Designing a minibinder against a bacterial four-helix bundle protein

Target sequence: MLKNFRTYQLAVNFYRQSLCQKLPSELRSQFTRAASSIALNLAEGAGRRTNADQKRFFQIAMGSLRECQAILDLAYLAEHPAKLTADALGAHIYKLIRSYQ

Starting binder sequence: MKESVRKEIKRLSIESEKHYALYKAKKKAGASFKEIIDEFKKMSKYDYKVLDIIEENNITAEELEEVLKEVAKDPELLDFLKQ

Co-folded model of the target and the binder:
Amino acid sequence: MLKNFRTYQLAVNFYRQSLCQKLPSELRSQFTRAASSIALNLAEGAGRRTNADQKRFFQIAMGSLRECQAILDLAYLAEHPAKLTADALGAHIYKLIRSYQ
Amino acid sequence: MKESVRKEIKRLSIESEKHYALYKAKKKAGASFKEIIDEFKKMSKYDYKVLDIIEENNITAEELEEVLKEVAKDPELLDFLKQ
């Protein structure tokens, strides 16, 4: 419960930061929608009753994060604060998934 | 950027900021997880409409940044945040 809320909170913060990213126009919509998907799938998973259902939604959230990381790699050749934030969020999602086998 | 497009981006962005403020207030007040998610969904719906306009009108990041600076100072939004 607390882990799900903390990870969800980090995902919301990541979404808010995504709105301010200076990305090429074709990538901005894709990035922001992927960022919101992380938060929404973490929330969906937290509301599920079985470990299998929860893990499935957390895995979808991780996929959306990887999409965001790919877009950041395309947009920023060097290290960038957004990449560090994405890495931190990924570590939290990874821990959630591992706790479900 | 056309003035009509700029006004619409501003209007939608203000609505998004209002829902973000409600999200934060409900979280602080201890609202249920479902209630705070509903506010996030409302906020993101307005954000998506802005993104659609940006795509349709080839709005640059710099142009958007200028509009968002105006949103942050908007009297309607500031009055709403005082509640």

The target is a bacterial four-helix bundle protein, possibly one domain of a longer chain, and the binder has 83 residues. All structures and binding effects described here are predicted, and none has been measured.

The site is mostly helical. Target Phe5, Tyr8, Val12, Tyr15, Leu40 and Ala43 form a largely hydrophobic surface, while target Arg16, Lys22, Arg28 and Arg33 supply positive charge. The binder lays helix 2 along the site, with helices 1 and 3 adding contacts. Each variant is made from the incumbent, the best design so far. All mutations are in the binder, and target residues are labelled as such.

1. Asp52Leu with Glu65Leu is predicted to impair binding severely. In the starting design, Asp52 on helix 2 forms a salt bridge with target Arg33, and Glu65 on helix 3 forms another with target Lys22. Leucine can make neither, and the variant has no reliable binding pose. Lost charge pairing is a likely cause, though the two mutations cannot be weighed separately.

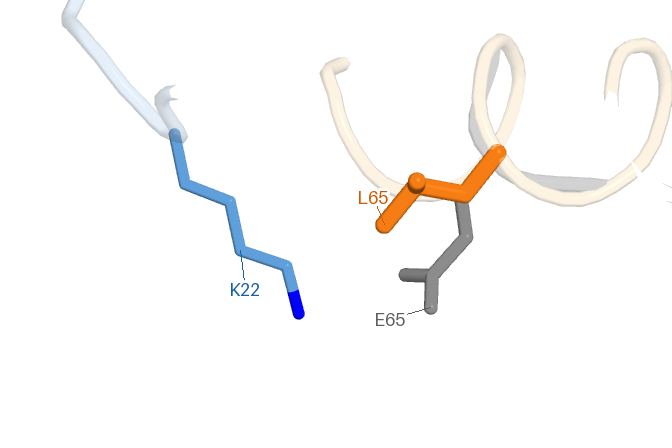
Glu65Leu near target Lys22, overlaid on the earlier design's pose, with the old side chain gray, the new one orange and the target residue blue. Here and below, any dashes link polar atoms that lie close in one sampled model; some don't hold up in repeat predictions, and the text doesn't count them.

2. Asp47Met underperforms in silico by a wide margin. Asp47, in the middle of helix 2, hydrogen-bonds to target Tyr15 and lies against target Leu19. With methionine, the binder cannot be placed with confidence. The position probably needs a short polar group to accept the tyrosine's hydrogen bond.

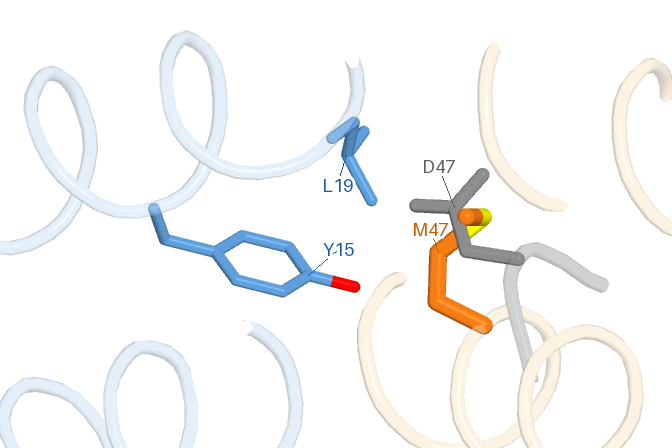
Asp47Met beside target Tyr15 and Leu19.

3. With Tyr20Glu and Glu55Gly, the modelled interaction gets much weaker. Tyr20 on helix 1 rests against target Arg16, while Glu55 on helix 2 only grazes target Ser25 and Ser29. No dependable pose emerges for the variant. Losing the aromatic ring may matter, as may putting a flexible glycine into a helix.

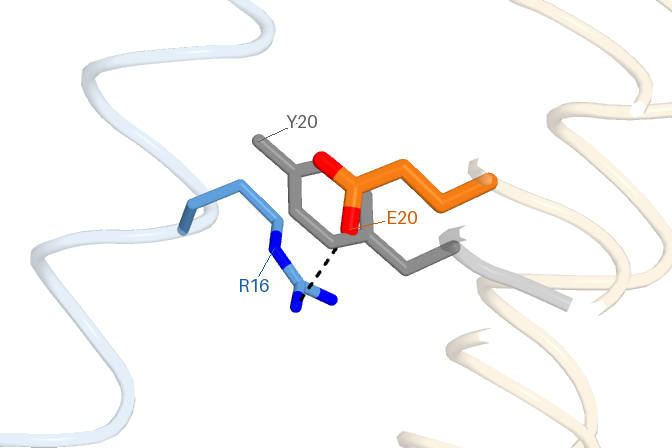
Tyr20Glu beside target Arg16.

4. Tyr23His is predicted to boost binding greatly. Tyrosine at this helix 1 position contacts target Val12. Histidine keeps that contact and also meets target Tyr8, forming a hydrogen bond with it. The smaller ring seems to put a nitrogen within reach of the target's hydroxyl. This variant becomes the incumbent.

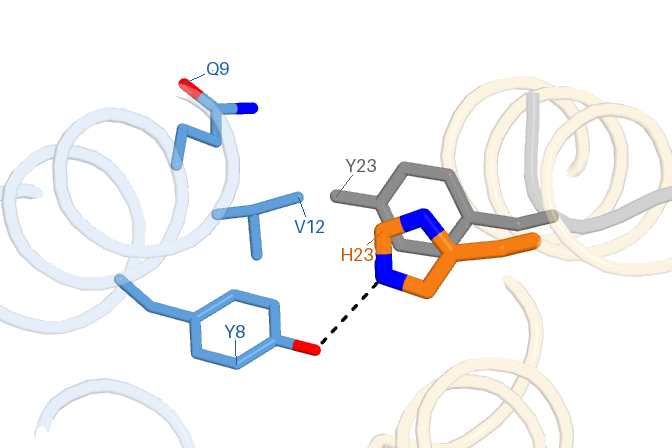
Tyr23His with target Tyr8, Gln9 and Val12.

5. Asp47Pro with Asp52Glu heavily underperforms the incumbent in silico. Proline cannot reproduce the hydrogen bond from Asp47 to target Tyr15 and is likely to distort helix 2. Glutamate keeps the charge that pairs Asp52 with target Arg33, but holds it farther out. Proline is the more obvious suspect, although the pose is uncertain and neither mutation is isolated.

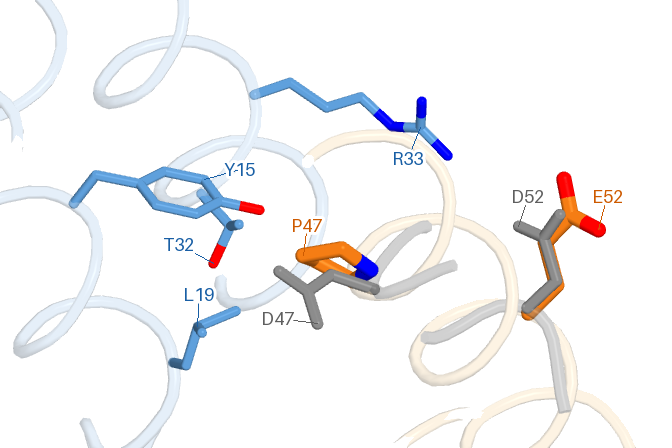
Asp47Pro and Asp52Glu, overlaid on the earlier design's pose, with target Tyr15, Leu19, Thr32 and Arg33.

6. Tyr20Trp is predicted to impair binding. Tryptophan still lies against target Arg16, as tyrosine does, and its larger ring also reaches target Val12. The contacts do not explain the decline, but the result shows that touching more of the target need not help.

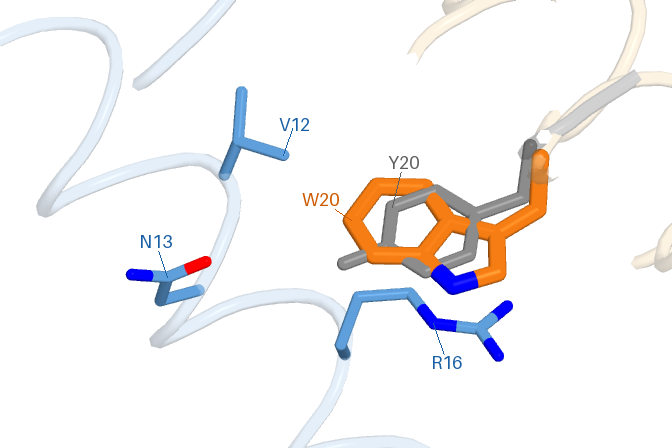
Tyr20Trp with target Val12, Asn13 and Arg16.

7. When Tyr20Phe is combined with Ile37Leu, the modelled interaction gets weaker. Phenylalanine preserves the contact with target Arg16. On helix 2, Leu37 retains target Ala43 and adds target Leu40. Since neither position loses a partner, the cause is unclear; the missing hydroxyl or leucine's different branching could be responsible.

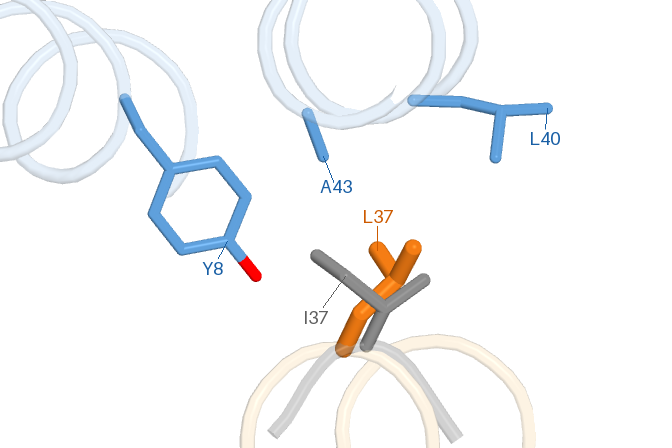
Ile37Leu with target Tyr8, Leu40 and Ala43.

8. Ser44Asn with Ala61Leu is predicted to diminish binding sharply. In the incumbent, Ser44 on helix 2 just brushes target Tyr15, and Ala61 on helix 3 sits against Lys22 in a target loop. The variant has no trustworthy pose. An amide may suit the surface near position 44 poorly, or leucine may be too bulky beside the loop.

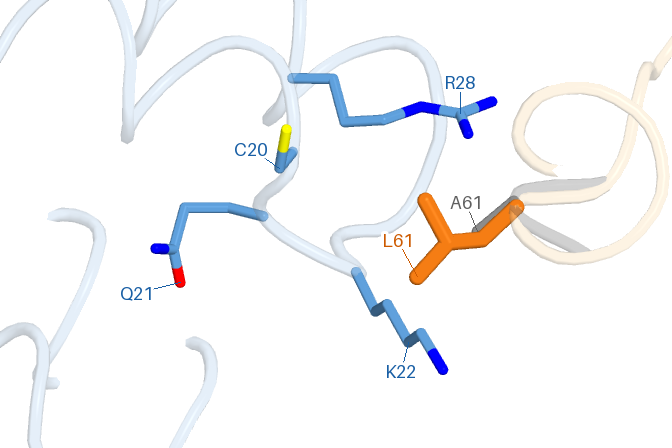
Ala61Leu, overlaid on the earlier design's pose, with target Cys20, Gln21, Lys22 and Arg28.

9. Ser44Leu with Ala61Ser outperforms the incumbent in silico. Leu44 settles against target Tyr15, Ser36 and Leu40, apparently filling space that serine leaves open. Position 61 trades its contact with target Lys22 for a hydrogen bond to target Arg28. Elsewhere, Leu51 gains target Arg33, while Phe40 loses target Ser36 and Asp47 loses target Leu19. Either mutation could supply the benefit, and both are carried forward.

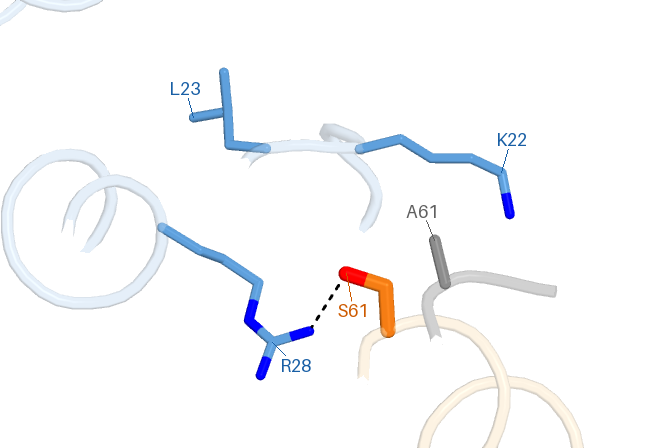
Ala61Ser with target Lys22, Leu23 and Arg28.

10. Tyr20Trp, made on this incumbent, leaves predicted binding about the same. Tryptophan again adds target Val12 to the contact with target Arg16. Met43 gains target Arg16, but His23 loses target Val12, so the changes may offset one another. Tryptophan offers no advantage in either background, and Tyr20 stays.

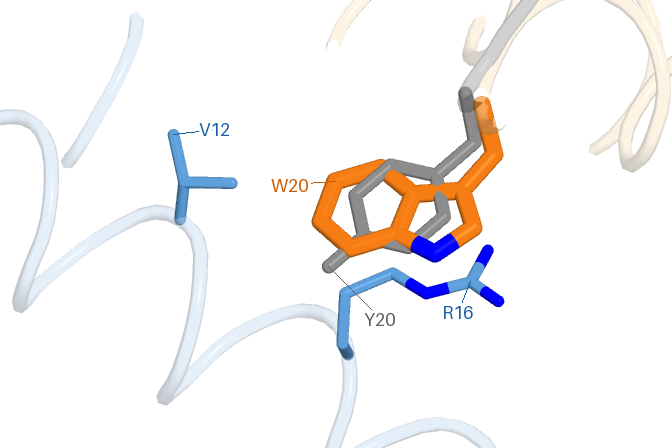
Tyr20Trp with target Val12 and Arg16.

11. With Lys27Glu, the modelled interaction gets stronger. Lysine on helix 1 touches target Phe5 and Gln9, whereas glutamate keeps only the phenylalanine, so direct contacts do not account for the gain. Reversing the charge may suit a target face rich in arginine and lysine. Glu27 joins the incumbent.

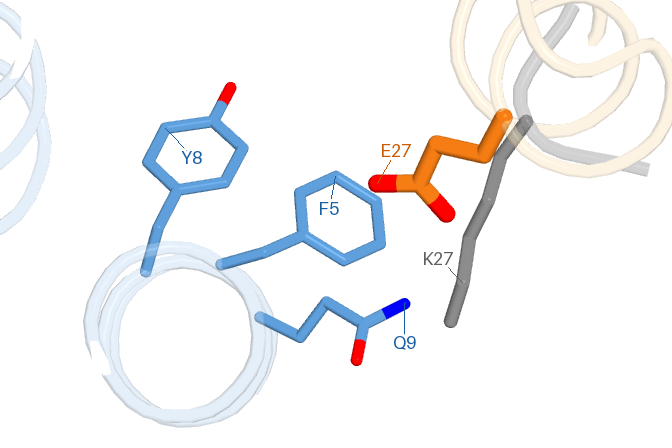
Lys27Glu with target Phe5, Tyr8 and Gln9.

12. Glu17Ala with His23Leu is predicted to diminish binding. Helix 1 gives up the salt bridge from Glu17 to target Arg16, along with the hydrogen bond from His23 to target Tyr8 and its contact with target Val12. Neither replacement engages the target consistently, although Met43 picks up target Arg16. The loss of either polar link could explain the result.

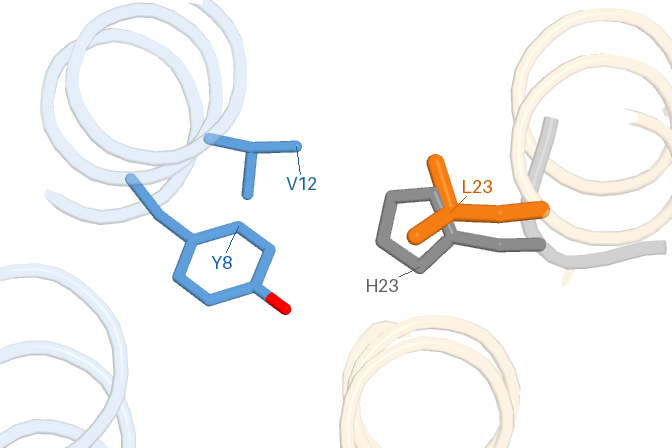
His23Leu with target Tyr8 and Val12.

13. Ile59Val performs on a par with the incumbent in silico. This loop residue hydrogen-bonds to target Arg28 through its backbone, and valine does the same, which probably explains the tolerance. Ile36 gains a contact with target Tyr8 to no evident benefit, and Ile59 is retained.

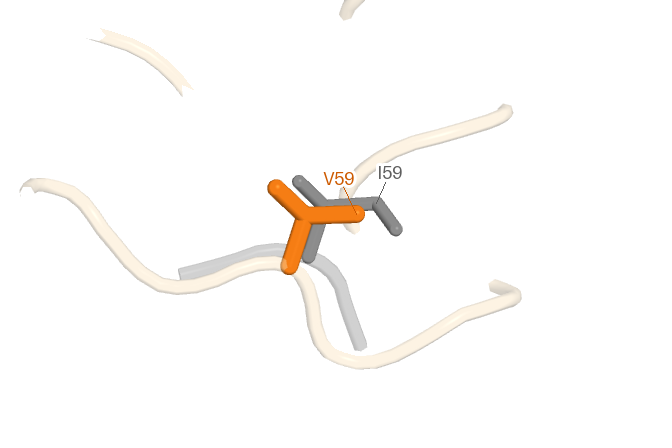
Ile59Val, with no target residue near enough to be drawn.

14. Asp52Lys with Ser61Leu is predicted to impair binding greatly. Lys52 puts a positive charge where aspartate pairs with target Arg33, and finds no lasting partner. Leu61 touches target Lys22 but lacks serine's hydrogen bond to target Arg28. Tyr48 also loses its packing against target Ser36, as does Leu51 against target Arg33. Both charge repulsion and bulk beside the loop are plausible causes.

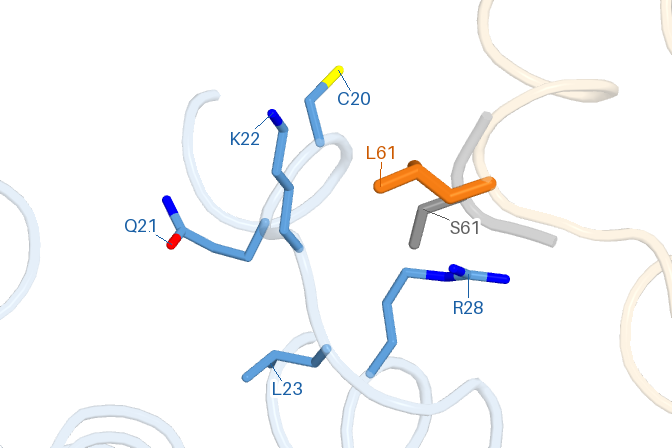
Ser61Leu with target Cys20, Gln21, Lys22, Leu23 and Arg28.

15. Ser61Asp underperforms in silico. Aspartate turns the hydrogen bond with target Arg28 into a salt bridge, but the incumbent's salt bridge between Glu55 and target Arg33 disappears. That exchange, or the cost of stripping water from a carboxylate, may make a small neutral side chain the better fit here.

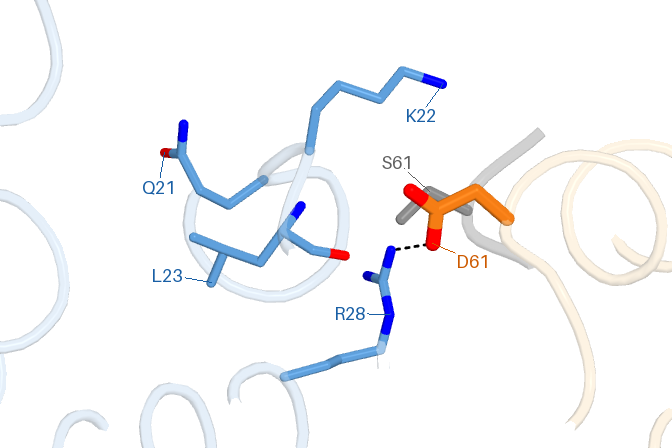
Ser61Asp with target Gln21, Lys22, Leu23 and Arg28.

16. With Leu64Tyr, the modelled interaction is essentially unchanged. Both side chains at this helix 3 position make only glancing contact with target Leu19, so the larger ring appears to add no useful surface. Leu64 stays.

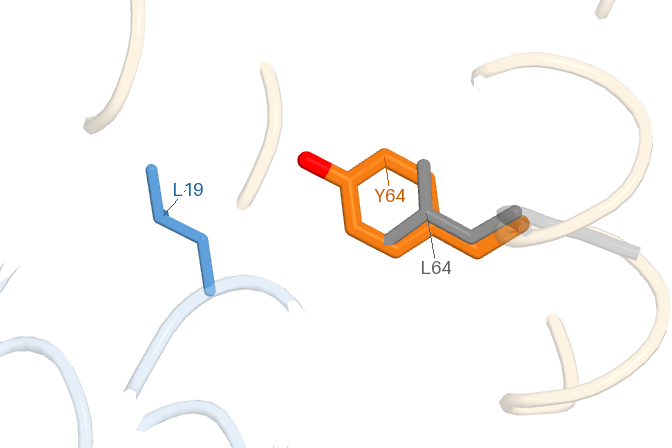
Leu64Tyr near target Leu19.

17. Ile54Met makes no appreciable difference to predicted binding. Methionine on helix 2 lies against target Arg28, which isoleucine scarcely reaches. Asp47 gains target Leu19, Ser61 hydrogen-bonds to the backbone of target Gln21, and Tyr48 shifts its packing from target Ser36 to target Arg33. However, Leu51 and Glu55 both lose target Arg33. Gains and losses seem to cancel, and the incumbent stands.

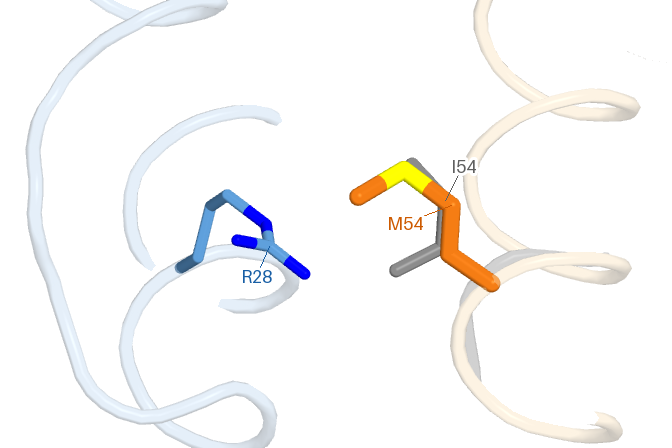
Ile54Met beside target Arg28.

18. With Tyr20Asp and Leu44Tyr, the modelled interaction gets far weaker. Asp20 replaces ring packing against target Arg16 with a salt bridge. Tyr44 keeps target Tyr15 and Leu40 but loses target Ser36. Leu51 and Glu55 part from target Arg33, while Tyr48 gains it and Asp47 gains target Leu19. A charge pair may be a poor substitute for the ring at position 20, or tyrosine may be too large at position 44.

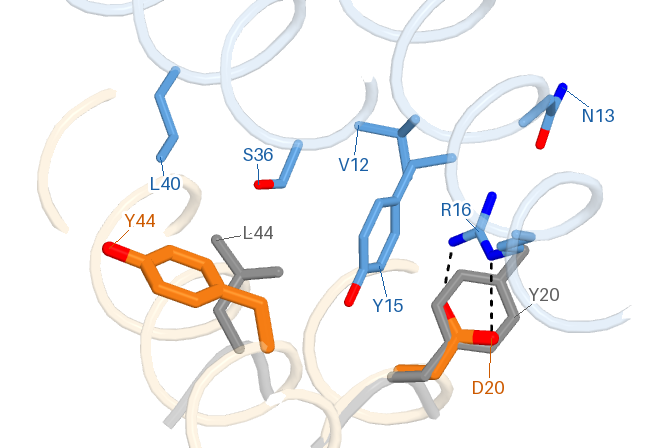
Leu44Tyr and Tyr20Asp with target Val12, Asn13, Tyr15, Arg16, Ser36 and Leu40.

19. Ile37Val with Leu68Arg is predicted to improve binding. Valine maintains isoleucine's contacts with target Tyr8 and Ala43. On helix 3, where Leu68 has no consistent partner, arginine lies against target Leu19 and hydrogen-bonds to its backbone. The new contacts suggest a role for Arg68, though its effect is not separated from that of Val37. Both mutations are kept.

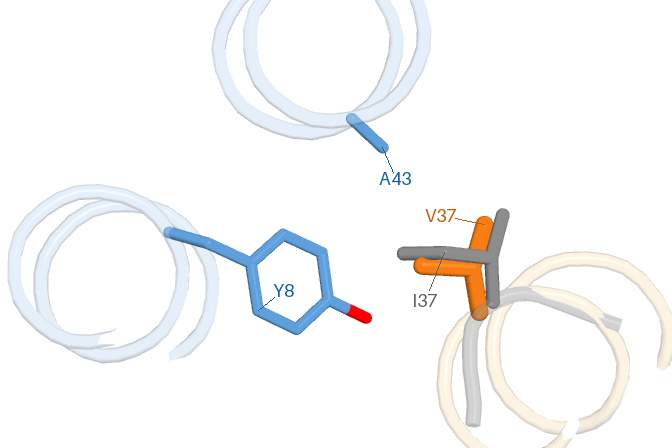
Ile37Val with target Tyr8 and Ala43.

The best design overall is variant 19, which carries Tyr23His, Lys27Glu, Ile37Val, Ser44Leu, Ala61Ser and Leu68Arg. It far outperforms the starting design in silico, and its interface is predicted with confidence.

Final binder sequence: MKESVRKEIKRLSIESEKHYALHKAKEKAGASFKEIVDEFKKMLKYDYKVLDIIEENNITSEELEEVRKEVAKDPELLDFLKQ

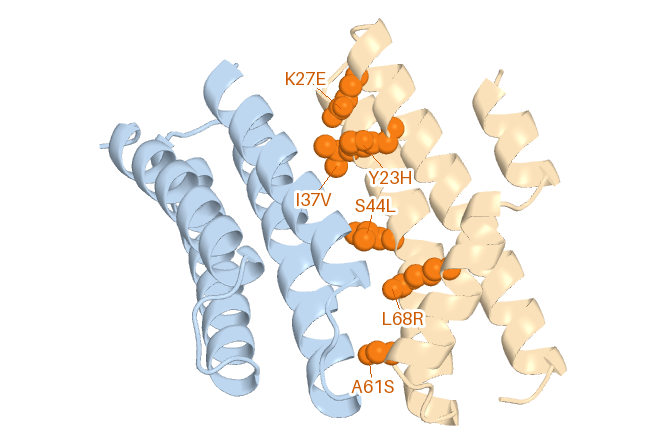
The whole final complex, with the target pale blue, the binder pale orange and the side chains that differ from the start as orange spheres.

Against this target, the predictions favor a hydrophobic stripe along binder helix 2. Phe33 and Val37 cover the area around target Tyr8 and Ala43, Phe40 and Leu44 cover target Tyr15 and Leu40, and Tyr48 and Leu51 continue toward target Ser36 and Thr32. Of these, only positions 37 and 44 are varied, so the case for the others rests on their modelled contacts. Within the stripe, position 47 appears to need a short hydrogen-bond acceptor, aspartate, facing target Tyr15.

Around that core, the predictions favor histidine at 23 for target Tyr8, tyrosine at 20 against target Arg16, and glutamate over lysine at 27. Small, neutral serine suits position 61 beside target Arg28. Acidic residues at 17, 52, 55 and 65 pair with target Arg16, Arg33 and Lys22, and arginine at 68 reaches the backbone of target Leu19, although these positions are tested only in double mutants.

The predictions argue against replacing Asp47 and, less directly, against removing those acids, losing the ring at 20, or placing leucine at 61. Extra contacts are not enough in themselves: neither a larger ring at 20 nor a new salt bridge at 61 improves predicted binding.